# Nanobody design against a phosphatase-like domain

The nanobody covers a helical stretch near the target's C-terminus and a neighbouring loop rich in charged residues. The target is a beta-lactamase hydrolase-like protein phosphatase-like domain-containing protein. All structures and outcomes here are computed predictions, not measurements.

Target sequence: MTDDLTIYKQIYPSQCIKIAELGYCSVLNIRPDAETETQPNSCDLAHATAKANLTYHHLPFDDERLSMATVEQFAAFYRTMPKPILMFCGTGARAKLLYQSALMQGLL

Starting nanobody: DVQLVESGGGLVQAGGSLRLSCAASGFTFSDYNMYWGRQAPGKGREWVSGITWNGRLTAYAKSVKGRFTISRDNAKNTLYLQMNNLKPEDTALYYCARDADPGSLGLYWGQGTQVTVSS

Predicted structure:
């Protein structure tokens, strides 16, 4: 467990200024686009995070099975992105599974 | 108080199958991701598998992918691990675990059930 990562539910472009003000340096979006009609697109979040001086990456993956390739890619982002990172999906559940997979395999 | 009680372990010949169960109580089971871990003699605890609260996303360690299947029955507050084509290296004490409450990343672990695979 570390202060380097917060796992959260869906965020919105209007929140990015406040996220930066709270001290976050990066946003990691693991949610595929178009899961719901009200969900912001990754491109809109990329624009809003850029205006807030936050580093942004989008690492979507399918929601049937978590591949080791995805876990390894997440670990690479985690090691290189400026911290603290705000990481999100719809409810945070997928992000928690991804983090625990990387942590318990010694990749972080 | 949170309780996780594993069962279904035992002695089985290589190539055989076992189904582990984890009975959960003291919390709303359907709100939490769940995991299986294991600890072999002389080794540290190893992550085996995980499943999201709604059952839609699963993940597996490389060593068990294709042989083990995690599932959950939220109506029965029970987590399962179906283990097929068992090998002697699968011999371990198997634990189920629950995610911590929102905003935390720790796990709550059960007591474990022993699986022994003979050659």
């Amino acid at each position: 467990m570390t202060d380097d990562l917060t796992i959260y539910k869906q965020i919105y472009p209007s929140q990015c200024i406040k996220i930066a003000e709270l001290g976050y340096c990066s946003v990691l979006n693991i949610r595929p686009d178009a899961e719901t009609e009200t969900q912001p697109n990754s491109c809109d979040l990329a624009h809003a995070t850029a205006k807030a001086n936050l580093t942004y990456h989008h690492l979507p993956f399918d929601d049937e099975r978590l591949s080791m390739a995805t876990v390894e890619q997440f670990a690479a982002f985690y090691r290189t992105m400026p911290k603290p990172i705000l990481m999100f999906c719809g409810t945070g559940a997928r992000a928690k599974l991804l983090y625990q997979s990387a942590l318990m395999q010694g990749l972080l | 108080d949170v309780q996780l009680v594993e069962s279904g372990g035992g002695l089985v010949q290589a190539g055989g199958s076992l189904r582990l169960s984890c009975a959960a109580s003291g919390f709303t089971f359907s709100d939490y991701n769940m995991y299986w871990g294991r600890q072999a003699p002389g080794k540290g605890r190893e992550w085996v598998s995980g499943i999201t609260w709604n059952g839609r996303l699963t993940a597996y360690a490389k060593s068990v992918k294709g042989r083990f299947t995690i599932s959950r029955d939220n109506a029965k507050n029970t987590l399962y691990l179906q283990m097929n084509n068992l090998k002697p290296e699968d011999t371990a004490l198997y634990y189920c675990a629950r995610d911590a409450d929102p905003g935390s990343l720790g796990l709550y672990w059960g007591q474990g059930t022993q699986v022994t695979v003979s050659s």

Residues are numbered sequentially along each chain, not by an antibody scheme. In the starting model, binder N33, Y35, W47 and T52 lie along the target's helical stretch from A93 to Q105. The binder's CDR2 meets the target loop from F61 to L66 through L57 and T58, while its CDR3 reaches target K96, Y99 and Q100.

Candidate 1. D99H, in CDR3, comes out far behind the starting design in the prediction. The aspartate rests against target K96, whereas the histidine variant has no reliably modelled binding position. Losing a negative charge beside the lysine is a plausible cause, as is the bulk of the ring.

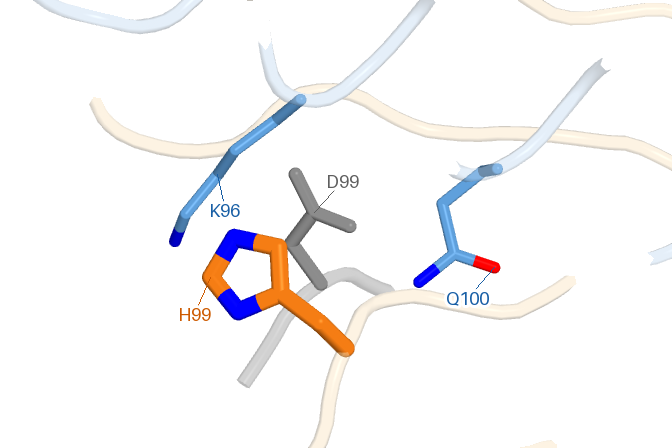
D99H overlaid on the earlier design's pose, with the old side chain in gray, the new one in orange and target K96 and Q100 in blue. Each close-up shows one of several predicted models, with close polar atoms joined by dashes; the discussion ignores those that don't recur across predictions.

Candidate 2. Y35V, in CDR1, also lands far behind. The tyrosine lies against target L97 and Q100, and with valine the complex cannot be placed with confidence. A short, branched side chain probably cannot span the gap to the helix that the ring fills.

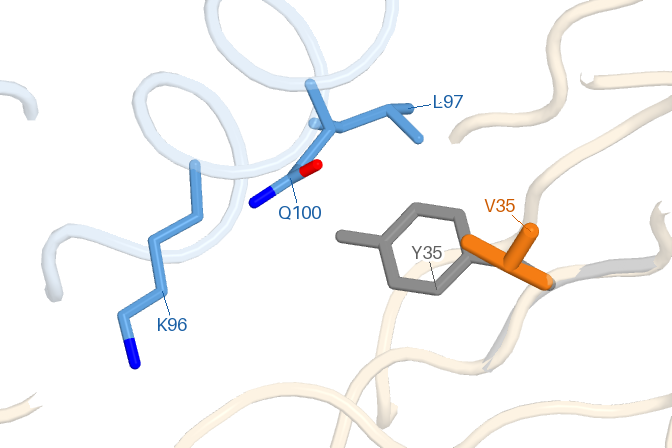
Y35V overlaid on the earlier pose, with target K96, L97 and Q100.

Candidate 3. The prediction puts S104W, in CDR3, behind the starting design. The serine only grazes target M1. Tryptophan leaves the binding position uncertain, so there are no new contacts to explain the result.

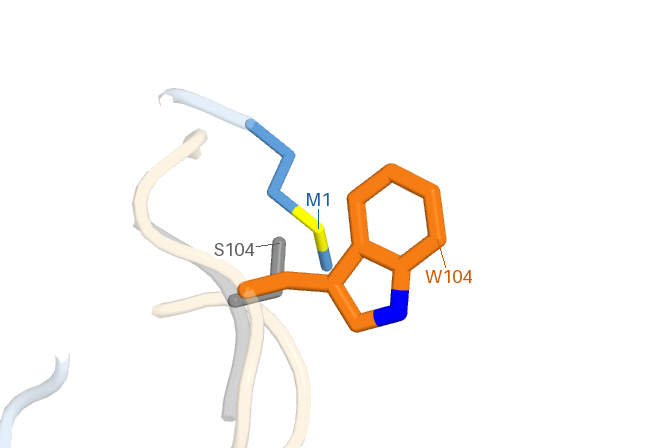
S104W beside target M1.

Candidate 4. With A59W, in CDR2, the design falls far behind. The alanine's methyl group nestles against target L66 and L97, where loop and helix meet. The variant yields no dependable complex, which suggests that this space is too tight for an indole ring.

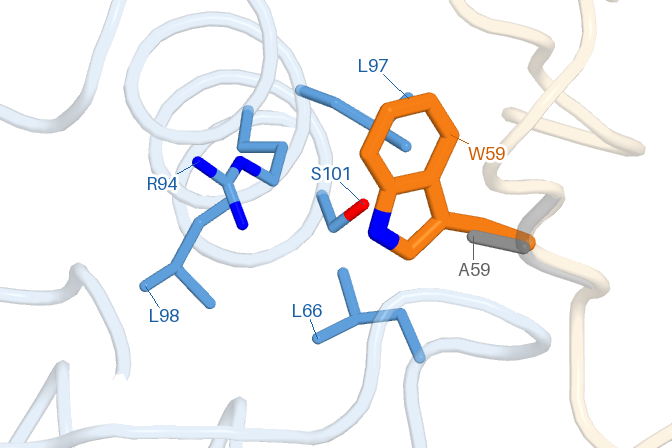
A59W overlaid on the earlier pose, among target L66, R94, L97, L98 and S101.

Candidate 5. L57E, in CDR2, comes out far behind in the prediction. The leucine sits among target F61, D63, E64, R65, L66, R94 and L97, while the glutamate variant has no trustworthy placement. The likely cost is trading nonpolar packing for a negative charge close to the target's acidic D63 and E64.

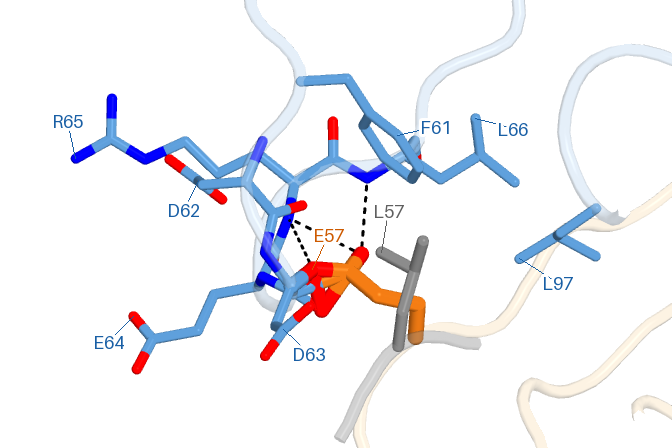
L57E with the target loop from F61 to L66 and target L97.

Candidate 6. A100P, in CDR3, ends up behind the starting design. The alanine makes only glancing contact with target K96, and the proline variant cannot be positioned reliably. Proline restricts the backbone and removes its amide hydrogen, so it may disturb the shape of CDR3.

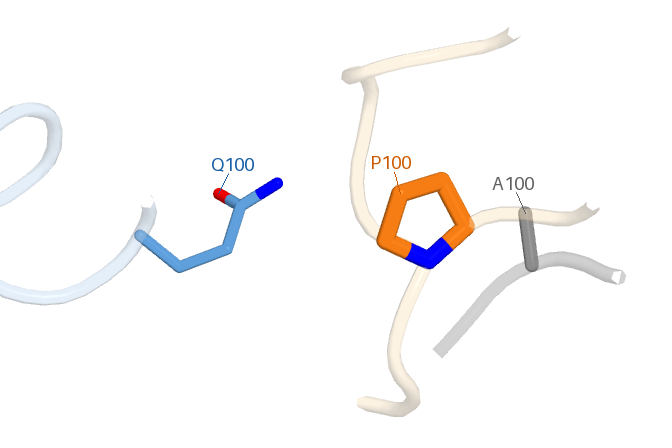
Binder change A100P near target Q100.

Candidate 7. T52R, in CDR2, leaves the design far behind. The compact threonine fits against target A93 and L97, but no convincing complex emerges with arginine. A long, positive side chain may be hard to house on this nonpolar patch, especially next to target R94.

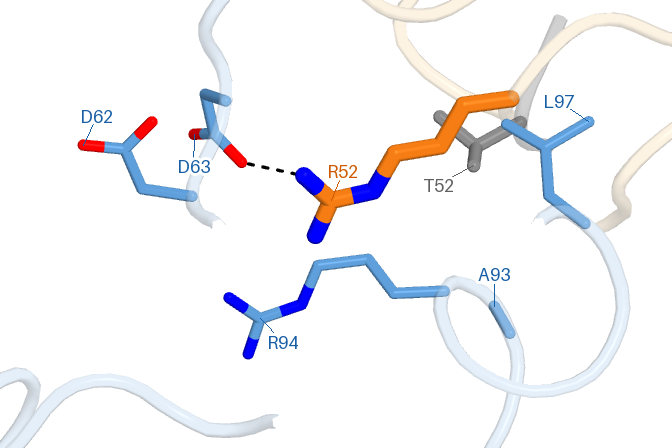
T52R with target D62, D63, A93, R94 and L97.

Candidate 8. A59V comes out about level with the starting design and is not kept. Valine touches target S101 in place of L66 and L97. Binder W47 gains target Q100 but loses S101 and Q105, and binder T52 loses target A93. Taken with A59W, this suggests that the interface can adjust to a little extra bulk here, but not to a large ring.

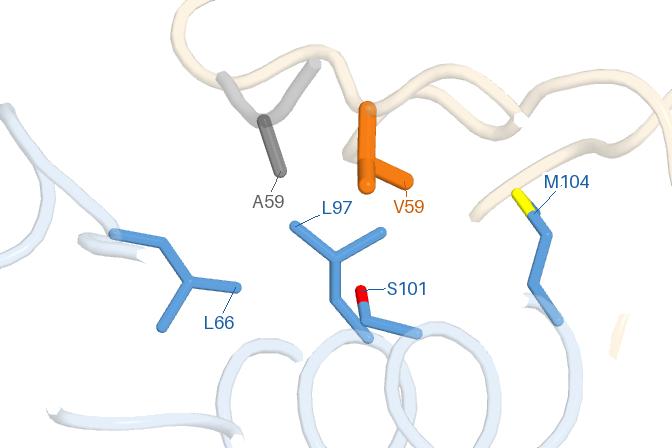
A59V with target L66, L97, S101 and M104.

Candidate 9. A100G also finishes about level, so the starting design stays in place. Where alanine only brushes target K96, the glycine backbone forms a hydrogen bond to it. Meanwhile, the backbone hydrogen bond between binder T58 and target L66 disappears, and the gain and loss may offset each other.

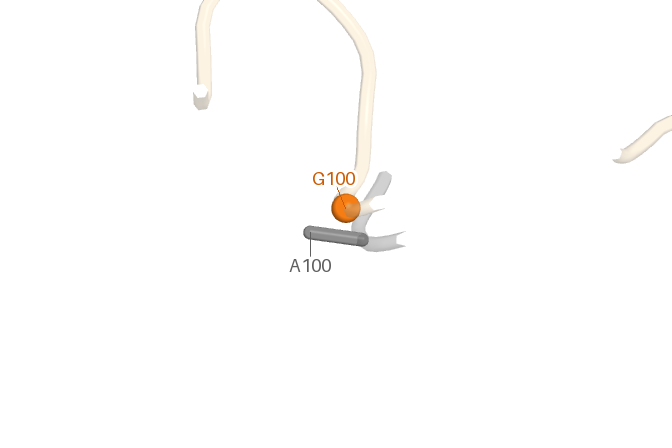
A100G, with no target residue close enough to be drawn.

Candidate 10. L57F comes out ahead in the prediction and becomes the best design so far. Phenylalanine keeps the contacts with target F61, D63, E64 and R94, adds D62, and gives up R65, L66 and L97. Binder R56 now lies against target E64 and forms a salt bridge with it, while binder Y35 loses target L97. A flat, uncharged ring seems to suit the surface between the target loop and R94, and the neighbouring charge pair may contribute too.

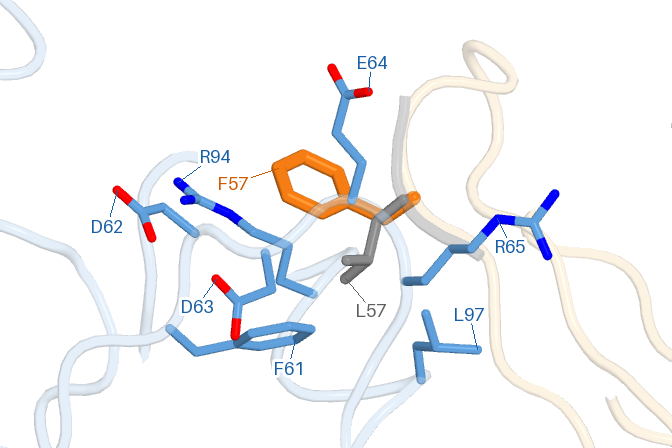
L57F with target F61 through R65, R94 and L97.

Candidate 11. F57R drops far behind the L57F design. Arginine hydrogen-bonds to the backbone of target D63 and still touches E64 and R94, but the packing with target F61 and D62 is gone. So is the salt bridge from binder R56 to target E64. Although the acidic loop might seem to invite a positive charge, this one lands close to target R94, and repulsion probably adds to the cost of losing the ring.

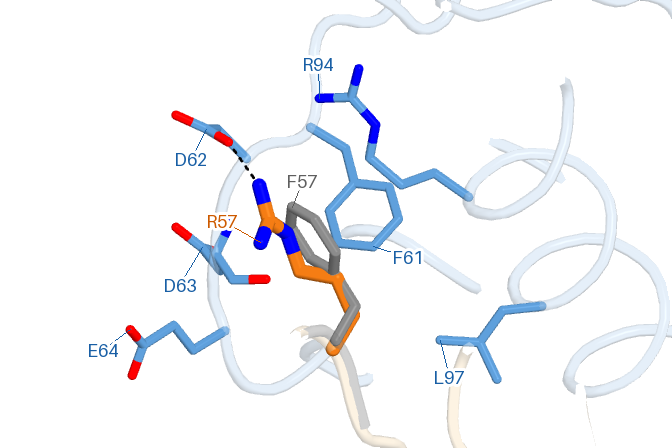
F57R with target F61 through E64, R94 and L97.

Candidate 12. Adding G50S, in CDR2, puts the candidate behind the best design so far. Glycine hardly reaches target L97, whereas serine presses against it and hydrogen-bonds to target S101. Binder Y35 and L107 gain contact with target M104, but binder A59 loses target L97. The added contacts do not explain the setback, though even a small side chain here may disturb the close fit around it.

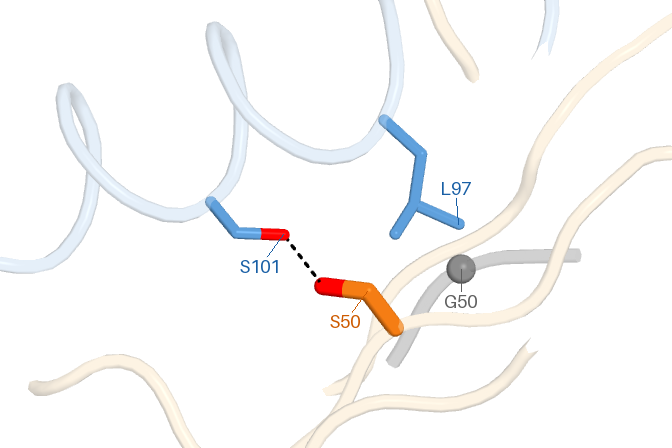
G50S beside target L97 and S101.

Candidate 13. P102L, in CDR3, moves ahead in the prediction and is carried forward with L57F. Proline only skims target K96, while leucine reaches target Y8, a suitable partner for a nonpolar side chain. The backbones of binder D101 and S104 also gain hydrogen bonds to target K96. The benefit could come from the new packing, from a freer loop settling around the lysine, or from both.

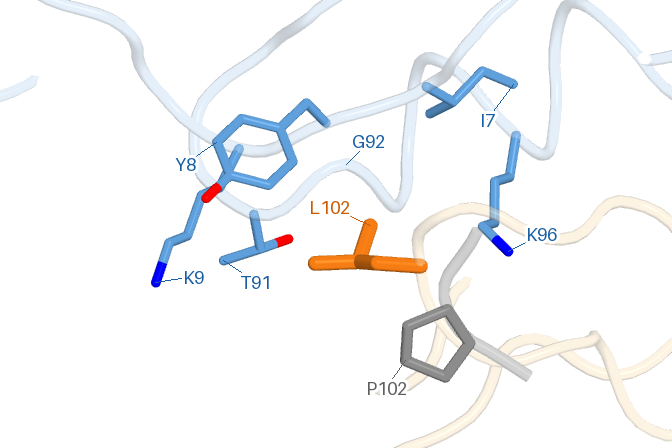
P102L with target I7, Y8, K9, T91, G92 and K96.

Candidate 14. D99E comes out behind the L57F + P102L design. Glutamate keeps the aspartate's contact with target K96 and adds a salt bridge to it. However, the backbones of binder A100 and D101 lose their hydrogen bonds to that lysine, and binder N33 no longer packs against target A93. The longer side chain appears to gain its charge pair at the expense of the surrounding fit.

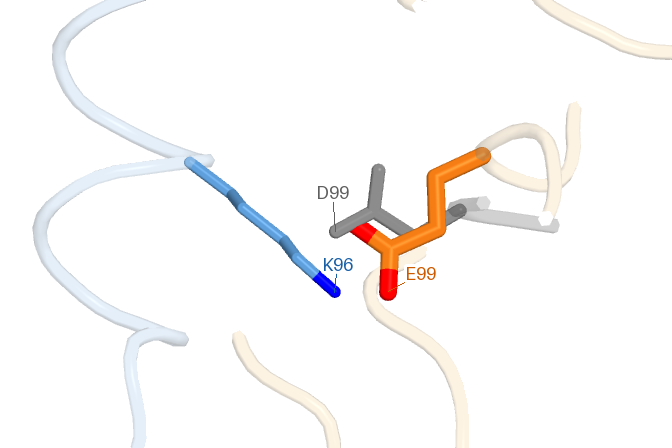
D99E beside target K96.

Candidate 15. W53D + D99E + D101S, spanning CDR2 and CDR3, comes out ahead in the prediction, and all three changes are kept. Binder W53 is only marginally in contact with target T91 and A93, and its replacement just grazes A93. Binder E99 again forms the salt bridge to target K96, while binder S101 lacks the aspartate's backbone bond to that lysine and has no stable target partner. Also lost are the packing of binder N33 against target A93, that of binder L102 against target Y8, and the backbone bond from binder A100 to target K96. Since D99E alone falls behind, one or both of the other changes presumably matter, perhaps in combination with it. The contacts do not show how.

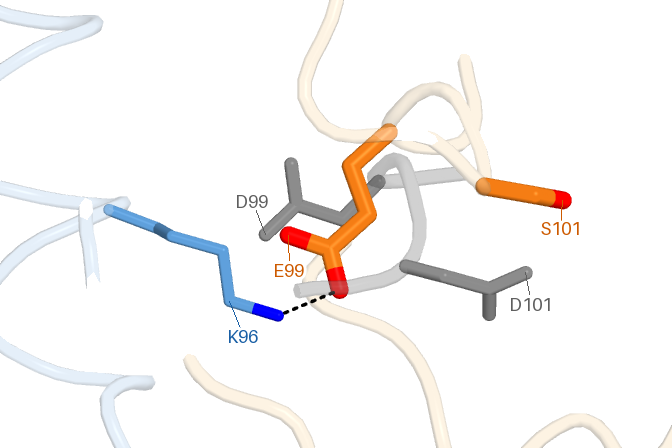
D99E + D101S with target K96.

Candidate 16. Y35S + F57V + T58E, in CDR1 and CDR2, finishes behind the best design so far. Serine scarcely reaches target Q100, which the tyrosine rests against. Valine touches target R94 and L97 but gives up the ring's contacts with target F61 through E64. Glutamate keeps the backbone pairing with target E64 and L66 and gains a salt bridge to target R65, but lacks the threonine's additional hydrogen bond to the E64 backbone. Binder T52 picks up target R94, and binder R56 loses its packing and salt bridge with target E64. Removing the aromatic rings may outweigh the new charge pair, but the changes cannot be judged separately.

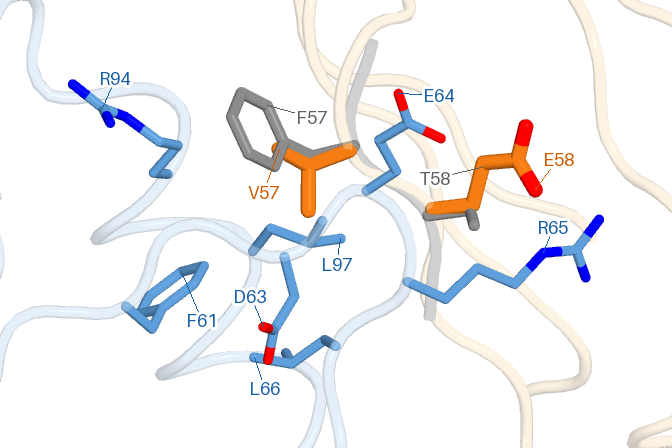
F57V + T58E with target F61, D63 through L66, R94 and L97.

Candidate 17. The prediction places N33Q + T58V + S104T, a change in each CDR, far behind the best design so far. Glutamine retains the hydrogen bond to the backbone of target A93 and adds packing with target A93 and K96. Valine preserves the backbone pairing with the target loop and touches target R65, but lacks the threonine's extra hydrogen bond to target E64. Binder T104, like the serine before it, has only slight contact with the target. These modest shifts do not account for so large a drop, and no single change can be blamed.

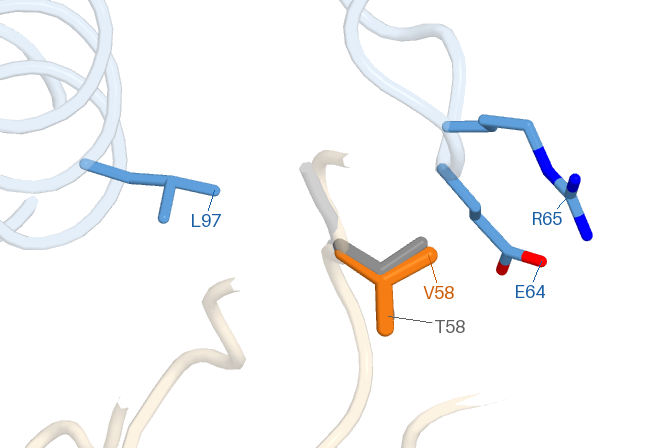
T58V with target E64, R65 and L97.

The best design overall is candidate 15, which carries W53D + L57F + D99E + D101S + P102L. It comes out far ahead of the starting design in the prediction, and its interface is modelled with moderate confidence.

Final nanobody: DVQLVESGGGLVQAGGSLRLSCAASGFTFSDYNMYWGRQAPGKGREWVSGITDNGRFTAYAKSVKGRFTISRDNAKNTLYLQMNNLKPEDTALYYCAREASLGSLGLYWGQGTQVTVSS

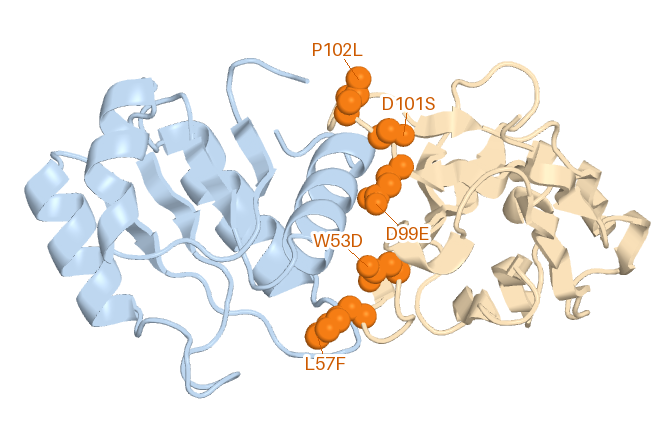
The whole final complex, with the target in pale blue, the binder in pale orange and the side chains that differ from the start as orange spheres.

At the target loop, the predictions favor an uncharged, hydrophobic side chain at binder position 57, with phenylalanine ahead of leucine. On either side, binder R56 forms a salt bridge with target E64, and binder T58 pairs its backbone with target E64 and L66. Along the helix, they favor keeping the binder's Y35 ring against target Q100 and compact residues at binder positions 50, 52 and 59, near target L97. Binder N33, W47 and L105 complete this face, though none is varied on its own.

In CDR3, the predictions favor an acidic residue at binder position 99 facing target K96, with glutamate ahead only alongside W53D + D101S. They also favor leucine over proline at binder position 102, although its contact with target Y8 does not persist in the final model. On the binder, they argue against glutamate or arginine at 57, very bulky side chains at 52, 59 or 104, valine at 35, serine at 50, histidine at 99 and proline at 100. A new hydrogen bond or salt bridge is best weighed against the neighbouring contacts it displaces, since it does not by itself ensure better predicted binding.